# Antibody substitutions against a ComEA family DNA-binding protein

A lysine in a glycine-rich loop was the most distinctive residue of the site on this target, a ComEA family DNA-binding protein from Thomasclavelia.

Target sequence: MQLPEGENLISLNNASKEQLMTIKGIGDKTADKIIEYRQKQRFNMIEDIKNISGIGDKTYLRIRSLLCL

Starting antibody Fv: VH: QVQLQESGPGLVKPSETLSLTCTVSGYSISGLYYWNWIRQPFGKGLEWMGYIEFDGDTTFNPSLKNRVTISRDTSKNQFSLKLSSVTAADTAVYYCARSRLAGAKLYWGQGTTVTVSS VL: DIQMTQSPSSLSASVGDRVTITCRASQDIYSLLNWYQQKPGKAPKLLIYYASKLQSGVPSRFSGSGSGTDYTFTISSLQPEDIATYFCQQFYNFQSTFGGGTKLEIK

This is the structural model for those sequences.
Amino acid sequence: MQLPEGENLISLNNASKEQLMTIKGIGDKTADKIIEYRQKQRFNMIEDIKNISGIGDKTYLRIRSLLCL
Amino acid sequence: QVQLQESGPGLVKPSETLSLTCTVSGYSISGLYYWNWIRQPFGKGLEWMGYIEFDGDTTFNPSLKNRVTISRDTSKNQFSLKLSSVTAADTAVYYCARSRLAGAKLYWGQGTTVTVSS
Amino acid sequence: DIQMTQSPSSLSASVGDRVTITCRASQDIYSLLNWYQQKPGKAPKLLIYYASKLQSGVPSRFSGSGSGTDYTFTISSLQPEDIATYFCQQFYNFQSTFGGGTKLEIK
């Protein structure tokens, strides 16, 4: 189902820190870890976000549909 | 196409519980949104009251001193507000609203006026 | 608990004027701030999100800027239909606080 008014998913590889921090479960510290991770290697699948400390299975299931690569 | 409509008694007596329901059409409340309540006393600013997430977790404005409860009924595609121990200060227009992200872009219902009076 | 201070509380300007409204947060909110327009008897309408991004269908005379604690909303050339009250909304740390509002009138 398309999102109302064309709201787009949040890109793990390209989103700004401010965009990442709008996702519940991703605060300032976790957003920094995501950015650090993608500077070393790209996210190749959404599940790769679980490599970030502080993002466990419950958090992943809550946020995965908000994300894209 | 997603529509939100507030409903409930327009008049509530002091010390009683204010109870409102937001009926959602065009989208499942079990979808990936945050379901908010916001109020606005007449001629005053907006006050965010809280939200319930698509999985049932709630977050409330701490300034409301634990008087707020937000719940949902997924079989009726509704979410509800209860505000206990009301006084005249709780007279306001009450809005339900959705957001895709916690507190981000809000898409508002039409609002319903609740008056607290004897 | 994040406090939002919006100024001015009311403003009177002429058609064609540039109008500026500010919101200051009690701490860094990382540009997680929206601007809304509210006309009497109506729900607020989103104009600007993430401090500076224009919502679809909103005229380009509306803009936002700022970072950290200080945020500015601008109408570049005021139009008669812009009579309304304007609010900022911060949403950092998954809670929401609104500014006190600015009632805009046309001279």
């Amino acid at each position: 189902m398309q999102l109302p008014e064309g709201e787009n998913l949040i890109s793990l590889n390209n989103a700004s820190k401010e965009q990442l921090m709008t996702i519940k479960g991703i605060g300032d510290k976790t957003a920094d870890k995501i950015i650090e991770y993608r500077q070393k290697q790209r996210f190749n699948m959404i599940e790769d976000i679980k490599n970030i400390s502080g993002i466990g299975d419950k958090t992943y299931l809550r946020i995965r549909s908000l994300l894209c690569l | 196409q997603v529509q939100l409509q507030e409903s409930g008694p327009g008049l509530v007596k002091p010390s009683e519980t204010l109870s409102l329901t937001c009926t959602v059409s065009g989208y499942s409340i079990s979808g990936l949104y945050y379901w908010n309540w916001i109020r606005q006393p007449f001629g005053k600013g907006l006050e965010w009251m809280g939200y319930i997430e698509f999985d049932g977790d709630t977050t409330f404005n701490p300034s409301l001193k634990n008087r707020v409860t937000i719940s949902r009924d997924t079989s009726k595609n509704q979410f509800s507000l209860k505000l206990s121990s009301v006084t005249a200060a709780d007279t306001a227009v009450y809005y339900c609203a959705r957001s895709r992200l916690a507190g981000a872009k809000l898409y508002w219902g039409q609002g319903t006026t609740v008056t607290v009076s004897s | 608990d994040i406090q939002m201070t919006q100024s001015p509380s009311s403003l009177s300007a002429s058609v064609g004027d540039r109008v500026t409204i500010t919101c200051r947060a009690s701490q860094d909110i990382y540009s997680l701030l929206n601007w809304y327009q509210q006309k009497p008897g109506k729900a607020p309408k989103l104009l600007i999100y993430y401090a500076s991004k224009l919502q679809s269908g909103v005229p380009s005379r509306f803009s936002g800027s700022g970072s950290g604690t200080d945020y500015t909303f601008t109408i570049s050339s005021l139009q008669p239909e812009d009579i309304a009250t304007y609010f900022c909304q911060q949403f950092y740390n998954f809670q929401s606080t609104f500014g006190g509002g600015t009632k805009l009138e046309i001279k």

Binding was never measured, and every structure and outcome described here was computed. Numbering is sequential along each chain. Antibody residues are marked heavy or light, and unmarked residues belong to the target. Each mutant was built on and compared with the current lead, initially the starting design.

## Heavy Y33F, heavy L101A and light L32R

When these substitutions were introduced, the predicted complex was weaker. They removed a hydroxyl, shortened a hydrophobic side chain and added a positive charge. Neither the starting design nor the mutant docked reliably, so contacts could not explain the decline.

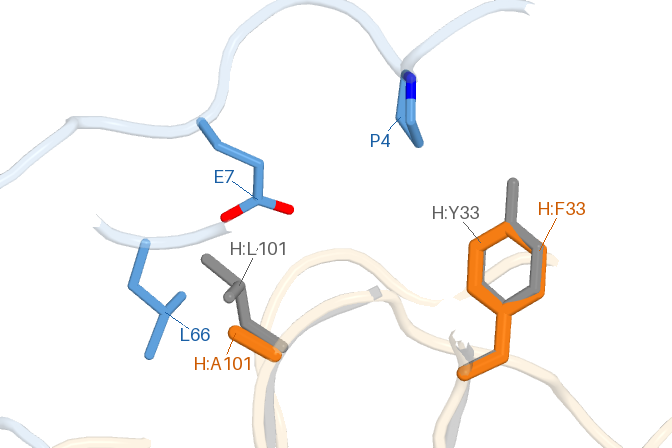
Heavy L101A and Y33F near Pro4, Glu7 and Leu66, with the old binder laid onto the new pose, old side chains gray, new ones orange and target residues blue. Each close-up shows one of several predicted models, with close polar atoms joined by dashes; the text follows the consensus of the predictions, so the two can differ.

## Heavy Y27R and light Y92W

All told, this mutant was predicted to bind about as well as the starting design, which remained the current lead. Arginine in CDR-H1 and a larger ring in CDR-L3 left the antibody's placement uncertain.

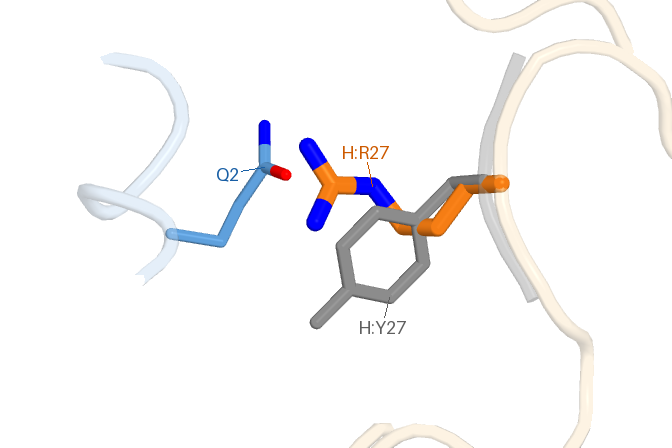
Heavy Y27R near Gln2, with the old binder laid onto the new pose.

## Heavy T59G, heavy Y107F and light F94I

Predicted affinity diminished with this set. It stripped a CDR-H2 side chain, a CDR-H3 hydroxyl and a CDR-L3 ring, but there was no dependable complex to show which loss mattered.

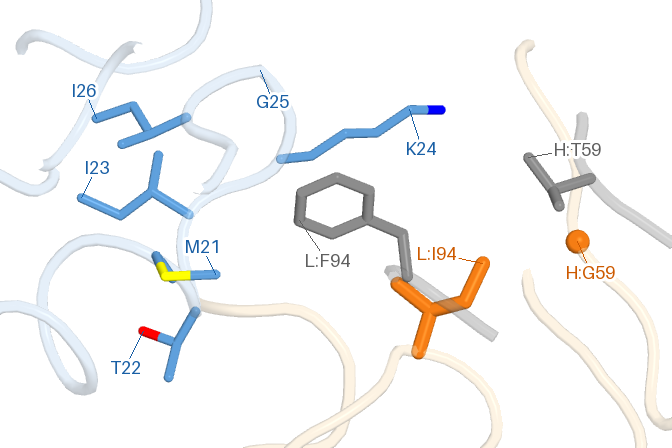
Light F94I and heavy T59G beside the target stretch from Met21 to Ile26.

## Heavy Y33H and heavy R100Q

This pair sent predicted affinity up, and the mutant became the current lead. A well-defined complex emerged, in which heavy His33 of CDR-H1 rested on Pro4 and hydrogen-bonded to Glu7. Heavy Gln100 of CDR-H3 lay against Glu7 and bonded to the Asn8 backbone. The smaller side chains may have fitted this N-terminal loop better, although neither substitution was tested alone.

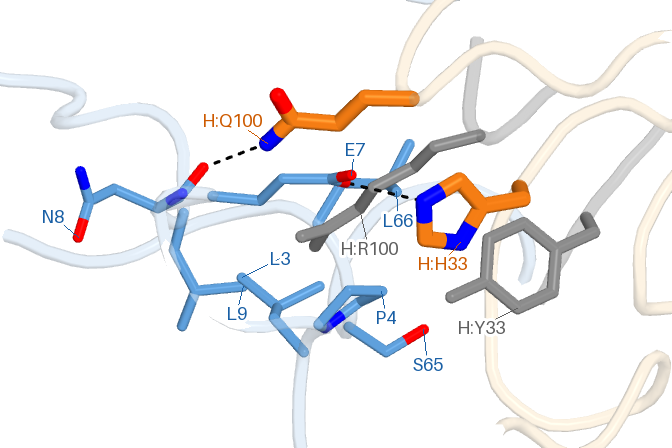
Heavy R100Q and Y33H with Pro4, Glu7 and Asn8.

## Heavy L32I, heavy Y51I and light S31D

With these substitutions, the modelled association seemed to deteriorate. Heavy Leu32 had nestled among Met1, Leu3, Ser65 and Leu66, whereas isoleucine missed Ser65. Heavy Ile51 gave up the tyrosine's faint contact with Lys24. Light Ser31 had only grazed Glu18, and aspartate there probably repelled it. The bond from heavy Gln100 to Asn8 also disappeared.

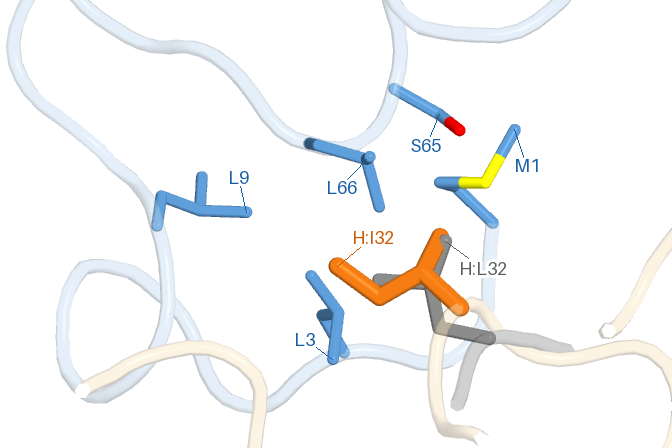
Heavy L32I among Met1, Leu3, Ser65 and Leu66.

## Heavy L32F, light Y30S and light F91Y

The computed change in binding was a large decrease, and the mutant had no reliable placement. A ring at heavy 32 may have crowded the leucine's niche. Serine removed the light Tyr30 ring that had covered Met21 and Asp28, while light 91 gained a hydroxyl where phenylalanine had met Thr22.

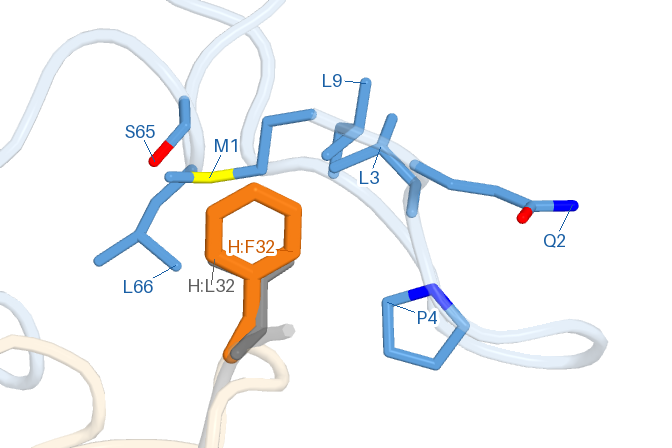
Heavy L32F with Met1, Leu3, Ser65 and Leu66.

## Light Y30R, light L32R and light F94Y

When these went in, the predicted complex was far weaker and lost its defined arrangement. In the current lead, light Tyr30, Leu32 and Phe94 together covered Glu18, Met21 through Lys24, and Asp28. Despite the nearby acids, arginines may have been poor replacements for the hydrophobic contact around Met21.

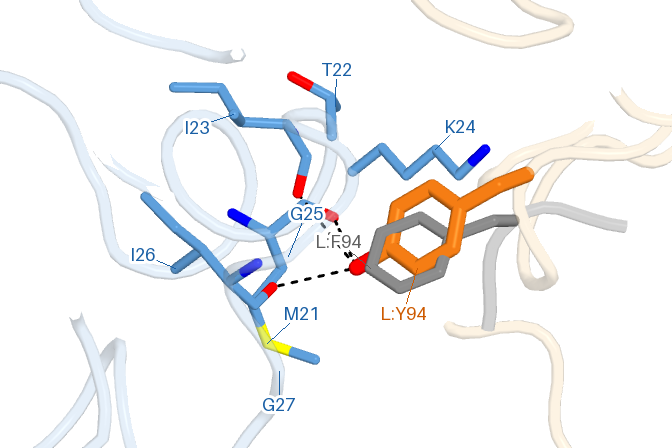
Light F94Y beside Thr22, Ile23 and Lys24.

## Heavy L32Y, heavy Y51D and heavy D57Y

Overall, this mutant was expected to bind far more weakly, and it could not be docked with confidence. It put a ring in the heavy Leu32 niche, replaced heavy Tyr51 near Lys24 and removed the heavy Asp57 salt bridge to Arg62. Crowding and the lost charge pair were both plausible causes.

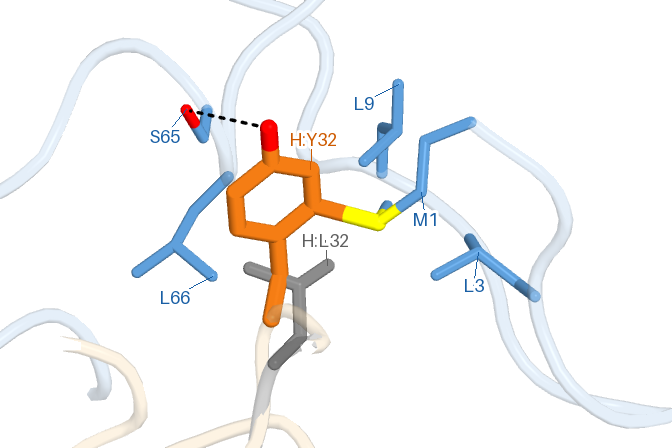
Heavy L32Y with Leu3, Leu9, Ser65 and Leu66.

## Heavy L32W, heavy T59A and light F94L

Predicted affinity fell far below that of the current lead, leaving no trustworthy geometry. Tryptophan added still more bulk at heavy 32. Alanine could not keep the heavy Thr59 hydrogen bond to Lys24, and light 94 lost the ring that had lain along Thr22, Ile23 and Lys24.

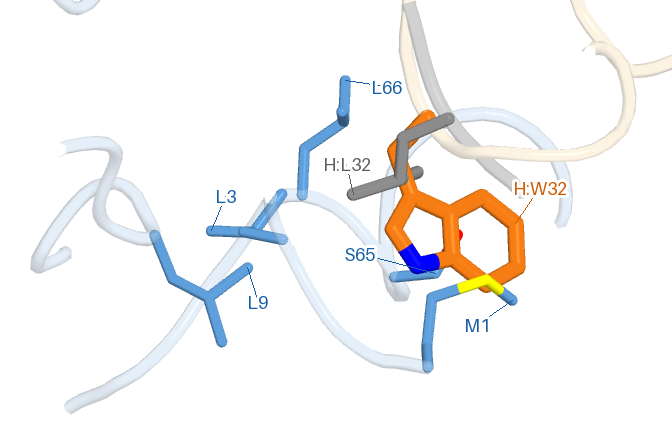
Heavy L32W near Leu3, Ser65 and Leu66, with the mutant laid onto the earlier design's pose.

## Heavy Y34Q, heavy E53Y and light Y50N

Predicted affinity stayed roughly flat, and these substitutions were not kept. Heavy Tyr53 leaned on Lys24 and Arg62, where glutamate had formed salt bridges, and heavy Gln34 met Lys24 more fully than tyrosine had. Light Tyr50 had contacted Glu18 and Gln19 and bonded to Thr22, but asparagine only brushed Thr22. The antibody shifted and heavy Asp57 paired with Lys58, perhaps offsetting the losses.

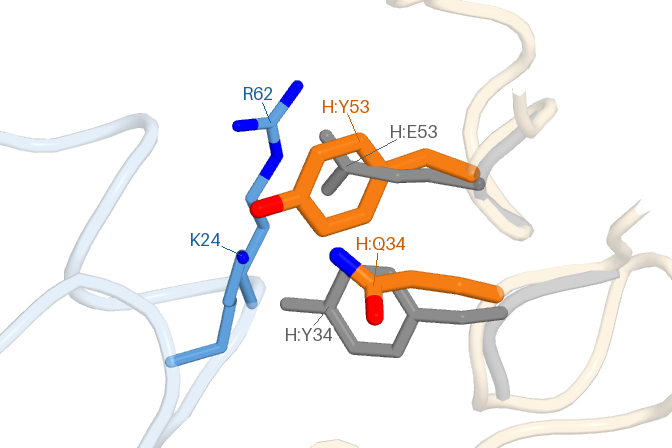
Heavy E53Y and Y34Q with Lys24 and Arg62, the old binder laid onto the new pose.

## Heavy Y27W, heavy D55L and heavy Q100L

With this set, the modelled association seemed to improve greatly, and the mutant became the current lead. Heavy Trp27 gave up the tyrosine's bond to the Gln2 backbone but spread across Met1 through Pro4. Heavy Leu100 traded the Asn8 bond for contact with Leu3 and Leu66 while staying against Glu7. Heavy Leu55 rested on Arg62 in place of a salt bridge.

Each substitution exchanged a polar interaction for packing, which suggested that burying nonpolar surface paid off here, although their separate shares were unknown.

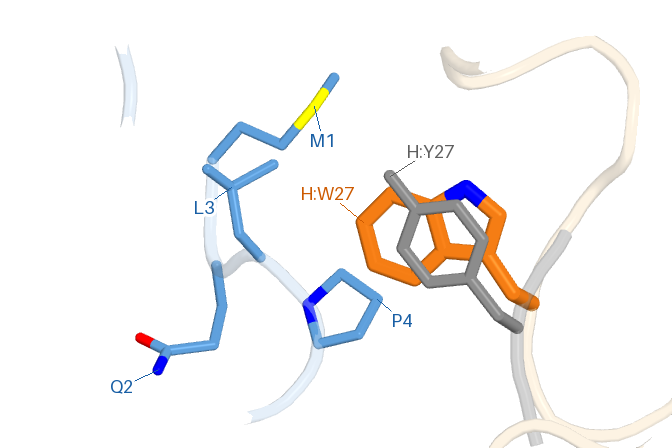
Heavy Y27W against Met1, Gln2, Leu3 and Pro4.

## Heavy L32N and light Y50F

The computed effect of this pair was a decrease in binding. Heavy Asn32 bonded to the Ser65 backbone but surrendered the leucine's packing against Met1, Ser65 and Leu66. Light Phe50 kept the ring's contacts with Glu18, Gln19 and Thr22 but lacked the hydroxyl that had bonded to Thr22. The new bond apparently did not repay these losses.

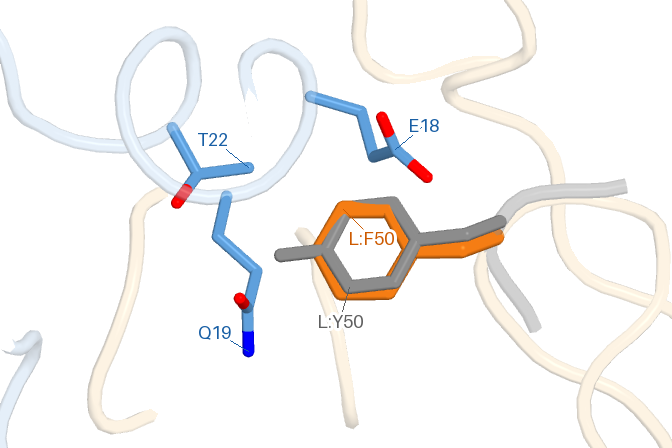
Light Y50F with Glu18, Gln19 and Thr22.

## Heavy H33Y, light Y50F and light F94H

Once these were introduced, the predicted complex was weaker. Restored heavy Tyr33 only skimmed Pro4 and Glu7, without the histidine's hydrogen bond, and light Phe50 again lost the Thr22 bond. Light His94 bonded to the Thr22 backbone instead of lying along Thr22 through Lys24. The salt bridge from heavy Glu53 to Lys24 also broke, so several losses may have contributed.

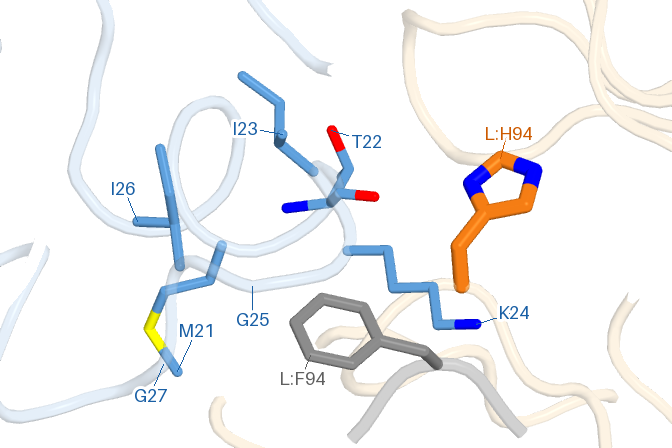
Light F94H beside the target stretch from Met21 to Gly27.

## Heavy L32Y, heavy Y34K and heavy L101I

All told, this mutant was predicted to bind much more weakly, and its position was unresolved. Besides the ring at heavy 32, it placed a positive charge where heavy Tyr34 had touched Lys24, possibly causing repulsion. Isoleucine also altered the branching at heavy 101, where leucine had fitted against Ile10, Thr22 and Ile23.

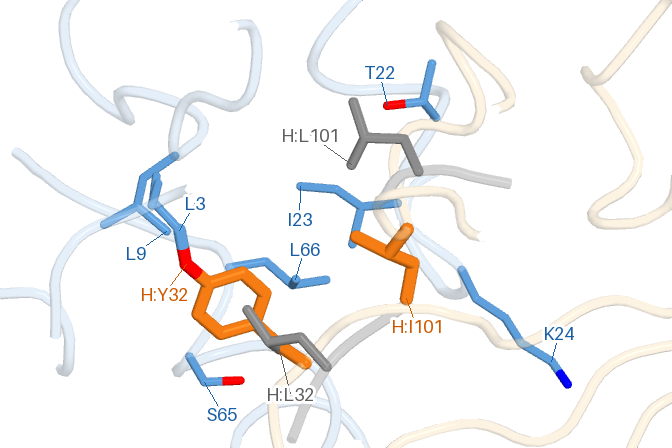
Heavy L32Y and L101I with Leu3, Thr22, Ile23 and Leu66.

## Heavy F54Y, heavy L101Y and light F94H

Predicted affinity improved over the current lead, and these substitutions were kept. Heavy Phe54 had hardly reached Arg62, whereas tyrosine bonded to its backbone and contacted Leu66. Heavy Tyr101 retained the leucine's contacts, added Leu66 and bonded to the backbones of Ile10 and Leu66. Light His94 held Thr22 and Lys24 but not Ile23.

The new backbone bonds were a plausible source of the gain, though no mutant isolated them. Light F94H had also appeared in a losing set, so its own effect stayed unclear.

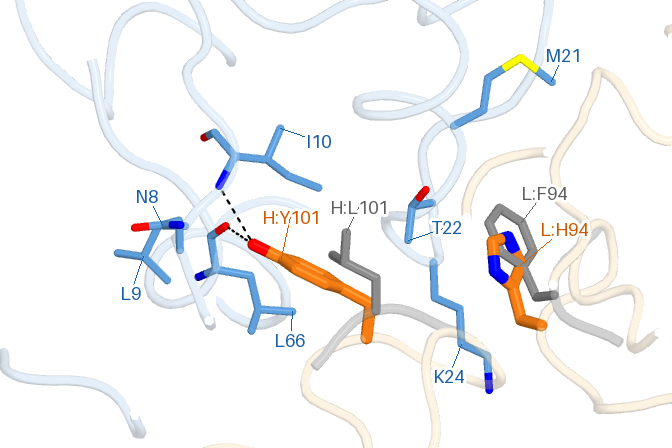
Heavy L101Y and light F94H with Ile10, Thr22, Lys24 and Leu66.

## Heavy Y27W, Y33H, F54Y, D55L, R100L and L101Y with light F94H

The last mutant, carrying all these substitutions, was the best overall. It had a confidently modelled interface and far stronger predicted binding than the starting design.

Final sequence: VH: QVQLQESGPGLVKPSETLSLTCTVSGWSISGLHYWNWIRQPFGKGLEWMGYIEYLGDTTFNPSLKNRVTISRDTSKNQFSLKLSSVTAADTAVYYCARSLYAGAKLYWGQGTTVTVSS VL: DIQMTQSPSSLSASVGDRVTITCRASQDIYSLLNWYQQKPGKAPKLLIYYASKLQSGVPSRFSGSGSGTDYTFTISSLQPEDIATYFCQQFYNHQSTFGGGTKLEIK

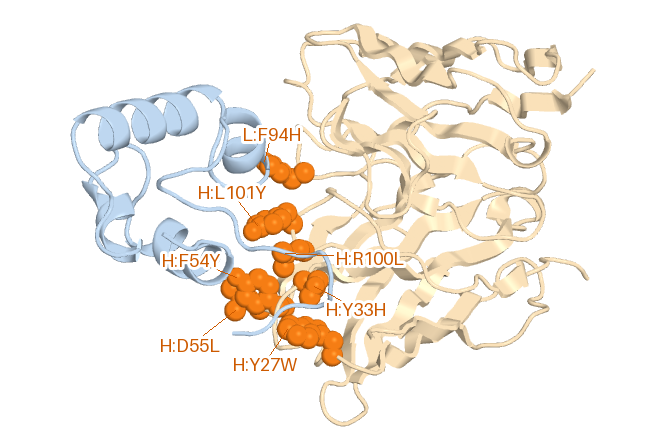
The whole final complex, with the target pale blue, the binder pale orange and side chains that differ from the start as orange spheres.

## What the target wanted from a binder

Because substitutions always came in groups, preferences at single positions remained inferences. Along the target's N-terminal loop, the predictions favored a broad ring at heavy 27, leucine at heavy 100 and histidine at heavy 33, with heavy Arg98 pairing with Glu7. Around Leu66, they favored leucine at heavy 32 and tyrosines at heavy 54 and 101 that could bond to the target backbone.

The basic residues had polar partners in the final model: acidic heavy Glu53 and Asp57 for Arg62, and hydroxyl-bearing heavy Tyr51 and Thr59 for Lys24. Light Tyr30, Leu32, Phe91 and Tyr92 supplied hydrophobic cover around Met21 and Thr22, and light Tyr50 bonded to Thr22.

The predictions disfavored every mutant that replaced heavy Leu32, most severely when the replacement was aromatic. They also went against sets that put like charges near Glu18 or Lys24, brought arginine to the Met21 patch, removed the heavy Asp57 or Thr59 side chain, or placed phenylalanine at light 50.